The target is an arthropod beta-N-acetylhexosaminidase.

Target sequence: MDQLEDFHKLVHLDLKGAPPRMSYYEQIFPIISSFGATGLLVEYEDMFPYHDKLAHLKTPHAYTREDILKLHELAAKSNLIIIPLMQTFGHFEFVLKHDENRAVREVESYPNTLCPTHPDSFPLVTELLTQIMNLHLIDKYLHIGADEVGISLGY

Starting minibinder: QLPSSMAIVARNEKELKEAKKELGIDKPPNVDGDGNPVPVYEDDTHKVYRLKDKDGNDYYLLKTKTGFFLLRIAN

Co-folded model of the target and the binder:
């Protein structure tokens, strides 16, 4: 049982594919708050404005830094916290599909899962988490997606 | 206990100390024969330590220039 879910009622925003425009959030955040939601679990994958050594991970459609800041503004107006979800370990295709990262795959031919004990896995995960943290008003918790392949697919 | 799907973010040593207390992490990182903490990973800007709570659960402390992450690693 996740302790964070015991404290908050989270609506999952899965940005895979085509991330919504901010005007959509202006309309729906008050509605989901009125239904008792207290937060948003925002799953970016390759829709985050990665930079520097991670710049190759983002798509052309990724949110900009300004979009992330606006998202926070709109969520706060509806009393919704934001918890970023950065898939690591078991749903890591958006990273592991890139040849630069083949060595850290758990199974080389299957770009789904990160090898958690490979020494190069730590700097990769650390840099991902750092870039996410730098653009979020994280109170305390960050969702990393680990250990939910069988049970947590419904997040 | 922190779910394996979650990390705690701490921006400074005070928040890190509070997070360790909340999680029951009362032991220092693994040490070498001279008593020095041994990171499981280190470069110019990052250090990673393995920590244990009272029940023997493993956590990873990721130290960066701007803060800390505590991750629980399920066995």

All structures and changes in binding described here are predicted by a computational model, not measured.

## Mutant 1: A7F

A7F puts a large aromatic ring in place of Ala7, in the binder's first strand. The starting design has no reliable placement on the target, so the alanine has no assignable partners. If this change is made, the binder is predicted to bind worse. The mutant is no more firmly placed, leaving no contacts to explain the loss.

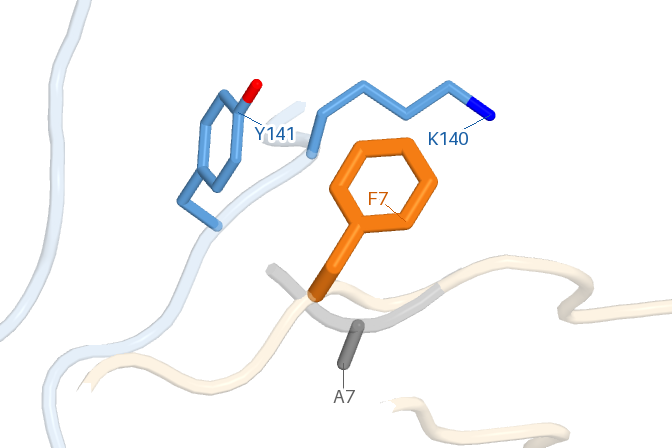
A7F near target Lys140 and Tyr141, with the old binder laid onto the new pose, the old side chain gray, the new one orange and target residues blue. Each close-up shows one of several predicted models, with close polar atoms joined by dashes; the text goes by what most predictions agree on, which may be fewer bonds.

## Mutant 2: L71E

L71E replaces Leu71, in the binder's fifth strand and without defined partners, with an acidic residue. The change is expected to weaken binding. The binding mode remains uncertain, though a charge may be costly where a hydrocarbon side chain would otherwise be buried.

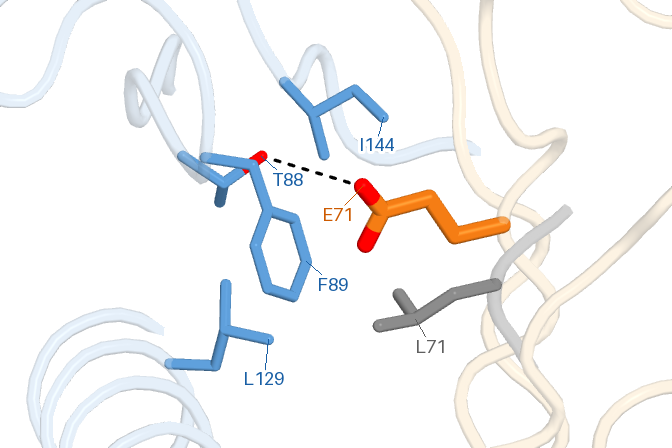
L71E with target Thr88, Phe89, Leu129 and Ile144.

## Mutant 3: A74G

A74G removes the methyl group of Ala74, a loop residue near the binder's C-terminus with no established contacts. Applied to the starting design, it is computed to be neutral for binding. The complex is still poorly defined, and the result suggests only that this methyl matters little.

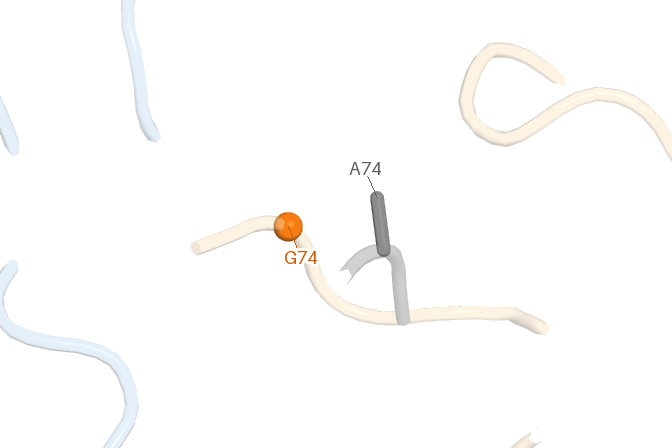
A74G, with the old binder laid onto the new pose and no target residue close enough to draw.

## Mutant 4: M6N

M6N exchanges Met6, in the binder's first strand and likewise without assigned partners, for a shorter, polar amide. Per the model, binding moves downward. No dependable pose emerges, so the loss of nonpolar surface is only a possible cause. The starting sequence remains the best design so far.

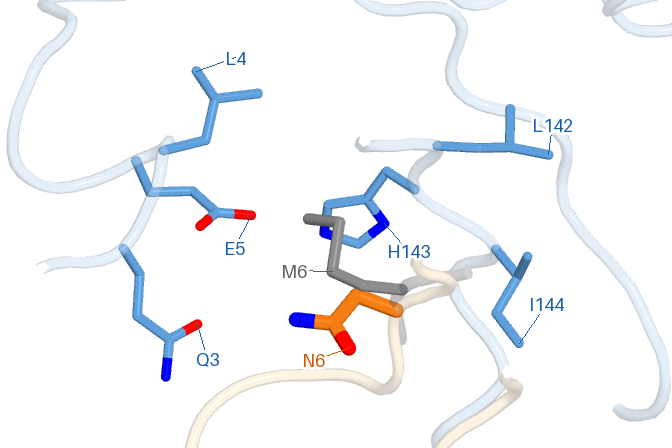
M6N with target Leu4, Leu142, His143 and Ile144.

## Mutant 5: H46T

H46T substitutes threonine for His46, in the binder's third strand, where no contacts can be assigned. Introduced into this binder, it is a predicted improvement. The binder now takes a defined position, with Thr46 resting against target Thr126. Beta-branched threonine suits strands, so it may steady the binder's sheet as well as fit against the target helix. H46T is carried forward.

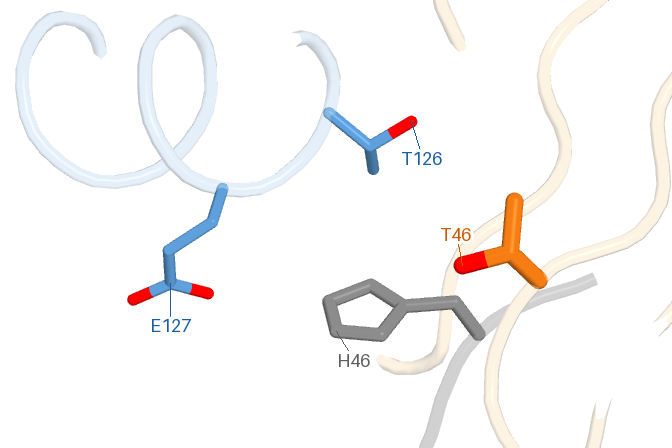
H46T with target Thr126 and Glu127.

## Mutant 6: A7E

A7E places a carboxylate at binder Ala7, which touches target Ile144 and shares a backbone hydrogen bond with target Leu142. The A7E form is predicted to grip the target less tightly, and alanine stays. The mutant loses its defined pose. Since phenylalanine also fares worse here, albeit in the starting design, the likely requirement is a small side chain that lets the two backbones approach.

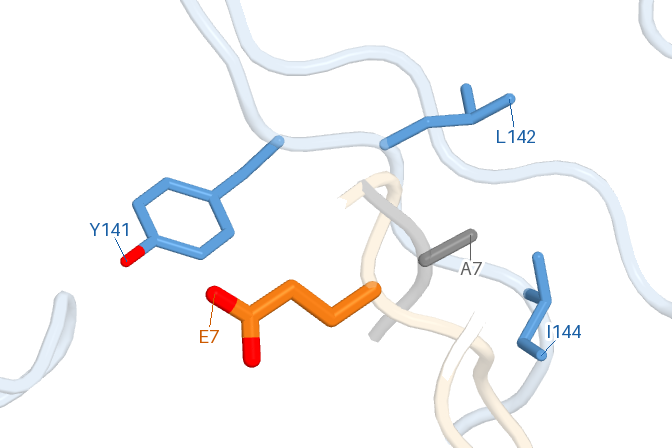
A7E, with the mutant laid onto the earlier design's pose beside target Tyr141, Leu142 and Ile144.

## Mutant 7: Y41F

Y41F removes the hydroxyl from Tyr41, in the binder's second strand, which lies against target Pro119, Phe122 and Pro123. With this change, the binder is expected to bind about equally well. Phenylalanine keeps all three partners, suggesting that the ring does the work on this nonpolar patch. The change is not adopted.

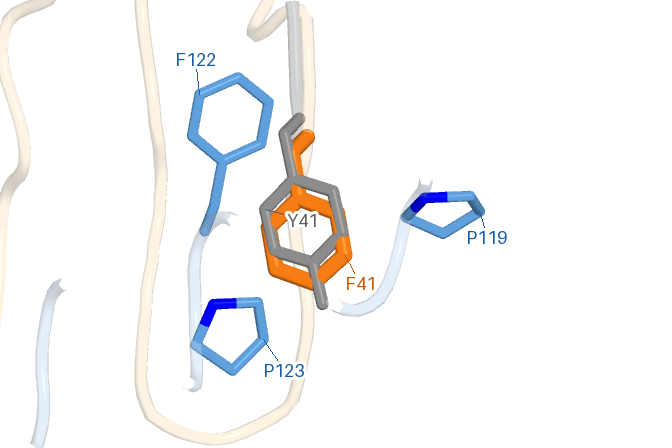
Y41F with target Pro119, Phe122 and Pro123.

## Mutant 8: Y60L

Y60L replaces Tyr60, which reaches from the binder's fourth strand to target Phe122, with leucine. It is expected to leave binding about as it is. Leu60 only grazes target Phe89 and Phe122, so close aromatic packing seems dispensable at this position. With nothing gained, tyrosine is retained.

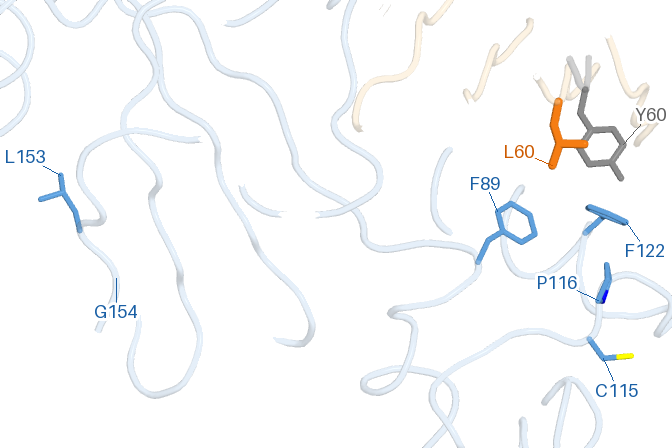
Y60L with target Phe89, Cys115, Pro116 and Phe122.

## Mutant 9: R72P

R72P introduces proline at Arg72, a residue of the binder's fifth strand that has no persistent contact with the target. Applied to the best design so far, it favors binding in the model. Pro72 settles against target Ile144, and binder Ser5 gains packing against target His143. A compact nonpolar ring probably suits the isoleucine better than a mobile, charged chain does, and its restricted backbone may also help. R72P is kept alongside H46T.

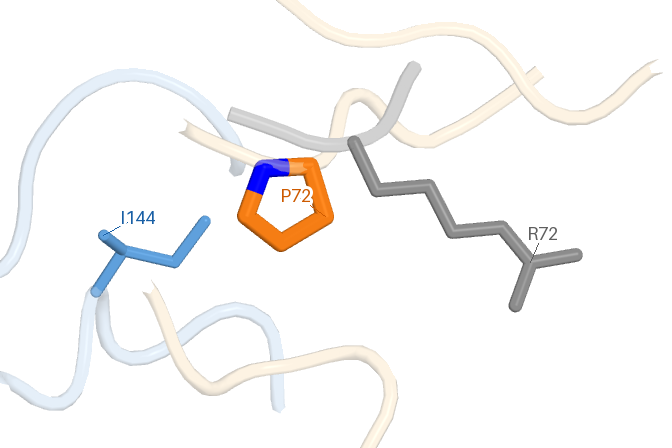
R72P with target Ile144.

## Mutant 10: F69L

F69L reduces Phe69, in the binder's fifth strand, to leucine. The ring spans Leu129 and Met133 on a target helix and Leu142 on a target strand. Modelled binding falls relative to the best design so far, and the change is dropped.

Leu69 keeps the helix contacts but no longer reaches Leu142. The binder also shifts, and its Thr64 parts from target Thr126. Hydrophobic character alone appears insufficient: the side chain probably needs the reach to bridge helix and strand.

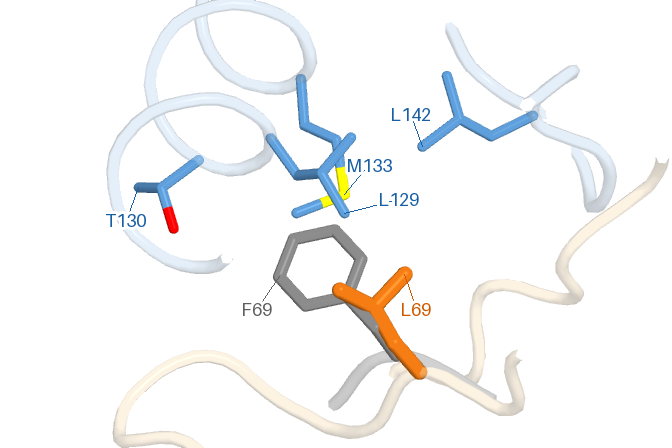
F69L with target Leu129, Thr130, Met133 and Leu142.

## Mutant 11: M6G

M6G deletes the side chain of binder Met6, which nestles among target Leu4, Ile83, Tyr141 and His143. The change is a predicted setback for binding and is not kept.

The binder moves, leaving Gly6 in only glancing contact with target Leu85 and Met86. Binder Leu2 loses target Tyr141, while binder Ser5 loses both its packing against target His143 and its backbone hydrogen bond with Ile144. Together with M6N, this suggests that a long nonpolar side chain anchors the surrounding segment.

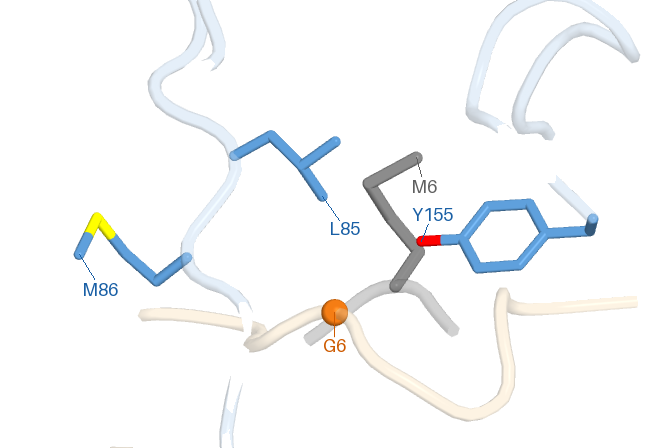
M6G, with the old binder laid onto the new pose near target Leu85, Met86 and Tyr155.

## Mutant 12: S5T

S5T adds a methyl group to Ser5, in the loop preceding the binder's first strand. The serine touches and hydrogen-bonds to target His143, and its backbone pairs with that of target Ile144. The S5T form is computed to hold the target about as tightly. Threonine reproduces each interaction, and its methyl apparently adds nothing useful. The best design so far is unchanged.

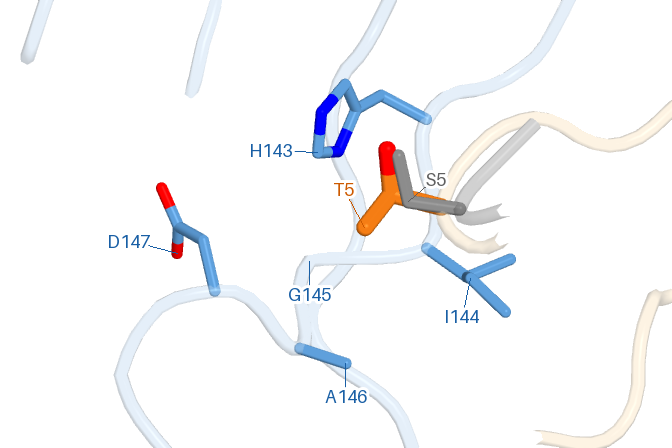
S5T with target His143, Ile144, Gly145, Ala146 and Asp147.

## Mutant 13: L62F

L62F enlarges Leu62, in the binder's fourth strand, which lightly brushes target Val125, Thr126 and Leu129. If it is made, predicted binding stays about the same. The ring makes firmer contact, with target Phe122 and Val125, but the contacts do not explain why this brings no benefit. Leucine stays.

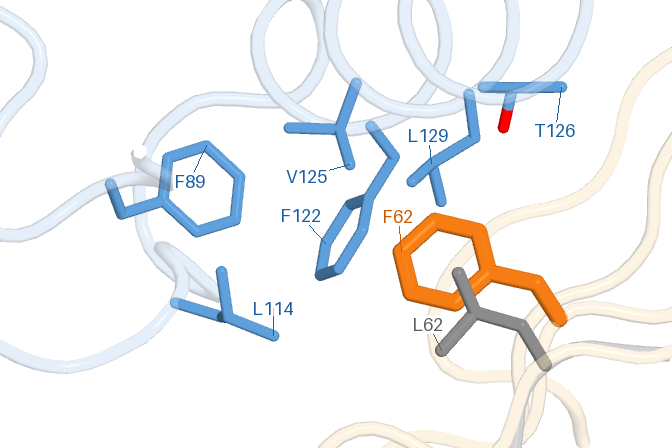
L62F with target Phe122, Val125, Thr126 and Leu129.

## Mutant 14: L71I

L71I swaps binder Leu71, in contact with target Phe89 and Leu129, for its beta-branched isomer. The change is expected to make little difference to binding and is not adopted.

Ile71 leans on target Ile144 instead. Elsewhere, binder Leu2 loses target Tyr141, and target Lys140 loses both its contact with binder Ile8 and its salt bridge to binder Glu22. The new packing may offset these losses, or they may cost little. Read with L71E, the result suggests that nonpolar character matters more here than exact shape.

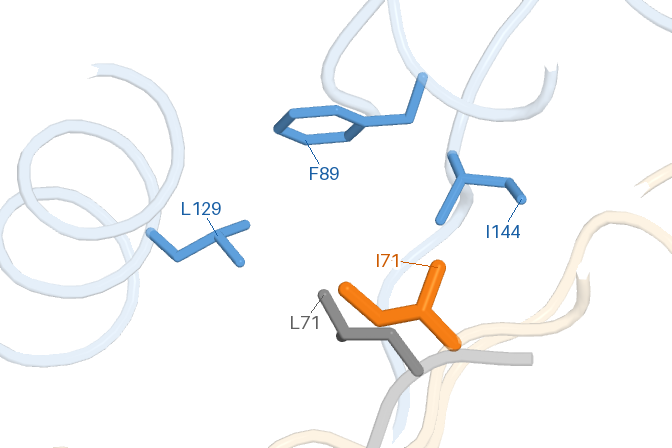
L71I with target Phe89, Leu129 and Ile144.

## Mutant 15: Y41R

Y41R puts arginine in place of binder Tyr41, whose ring at this stage covers target Phe122 and Pro123. Applied to the best design so far, it is predicted to disfavor binding, and tyrosine is retained.

Arg41 hydrogen-bonds to the backbone of target Thr117 and lies against Thr117 and Phe122, but gives up Pro123. Binder Asp43 picks up that proline, while target Phe122 gains binder Leu62 and loses binder Val40. Given that phenylalanine is tolerated, the new contacts probably cannot replace a flat, uncharged ring on this patch.

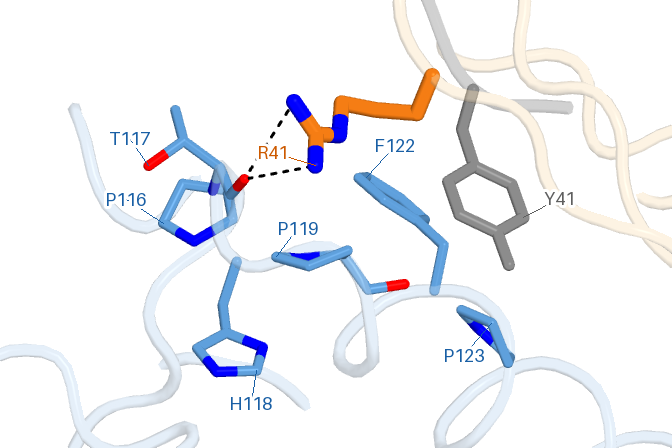
Y41R with target Thr117, Pro119, Phe122 and Pro123.

## Mutant 16: Y60M

Y60M replaces binder Tyr60, now touching both Phe89 and Phe122 of the target, with methionine. Per the model, binding declines, so the change is set aside. Met60 keeps Phe122 but loses Phe89. Because leucine is tolerated in an earlier design with only faint contact to both, lost packing is an incomplete explanation. The flexible methionine may also cost more to hold in place.

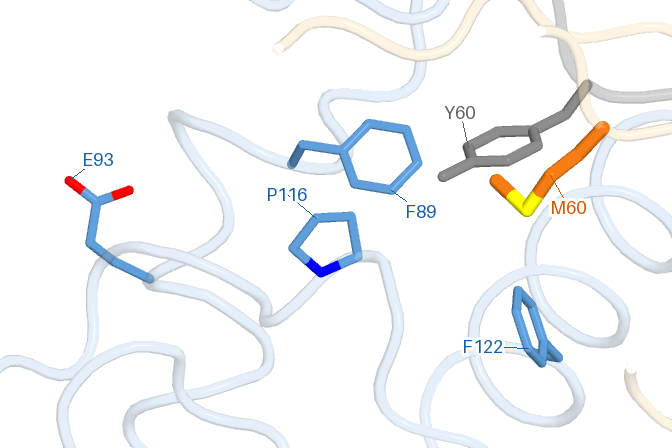
Y60M with target Phe89, Glu93, Pro116 and Phe122.

## Mutant 17: S5G

S5G strips the side chain from binder Ser5, which touches and hydrogen-bonds to target His143 and pairs with the backbone of Ile144. Introduced into this binder, it is a large predicted improvement, and it is kept.

Gly5 retains only the backbone hydrogen bond with Ile144, but its neighbors gain. Binder Ser4 forms a backbone hydrogen bond to target His143, and binder Leu2 and Pro3 both meet target Phe7. Glycine allows backbone angles that are unfavorable for serine and threonine, which plausibly lets the N-terminal loop lie along the target.

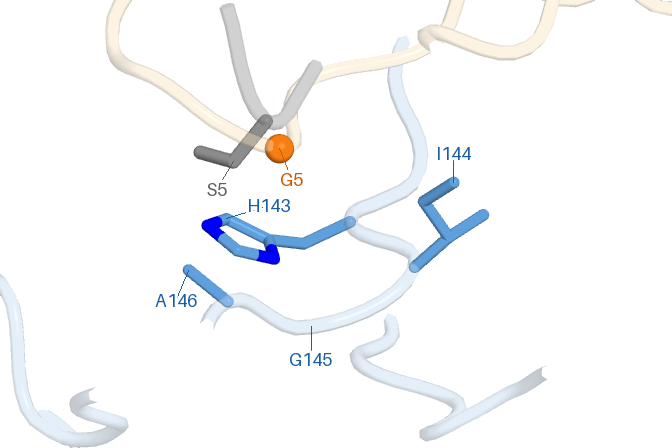
S5G with target His143, Ile144, Gly145 and Ala146.

## The final design

The best design overall is S5G+H46T+R72P. It has a confidently modelled interface and is predicted to bind far better than the starting design.

Final sequence: QLPSGMAIVARNEKELKEAKKELGIDKPPNVDGDGNPVPVYEDDTTKVYRLKDKDGNDYYLLKTKTGFFLLPIAN

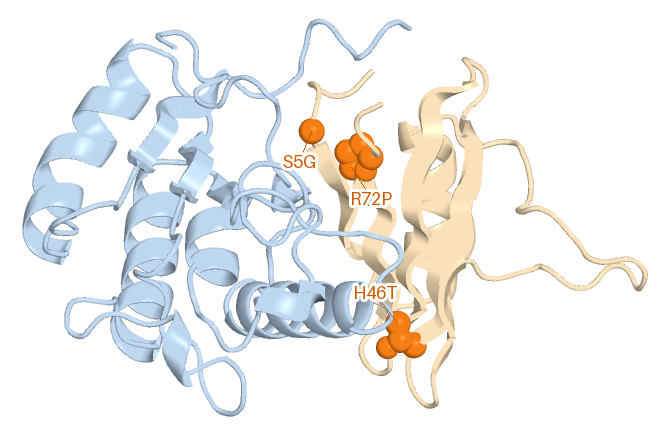
The whole final complex, with the target pale blue, the binder pale orange and the side chains that differ from the start as orange spheres.

## What this target wants from a binder

The predictions favor a binder that pairs with the target's backbone: binder Gly5, Ala7 and Val9 hydrogen-bond to target Ile144, Leu142 and Lys140, respectively. Along this stretch of the binder they favor glycine at position 5, a long nonpolar side chain at 6 and a small one at 7. Binder Arg11 adds hydrogen bonds to a target loop and Glu22 a salt bridge to target Lys140, though neither is tested directly.

They also favor nonpolar cover for the target helix from Phe122 to Met133 and the nearby strand. On the binder, this means an aromatic ring at 41, phenylalanine at 69, leucine or isoleucine at 71, and proline over arginine at 72. Position 60 accepts tyrosine or leucine, and 62 leucine or phenylalanine. Threonine is preferred to histidine at 46, perhaps for structural reasons, since it is not among the final contacts.

The predictions argue against bulk or charge at binder position 7, asparagine or glycine at 6, arginine at 41, methionine at 60, the shorter leucine at 69 and glutamate at 71. They do not reliably reward an added contact, and their largest gain comes from removing a side chain, apparently freeing its neighbors to reach the target.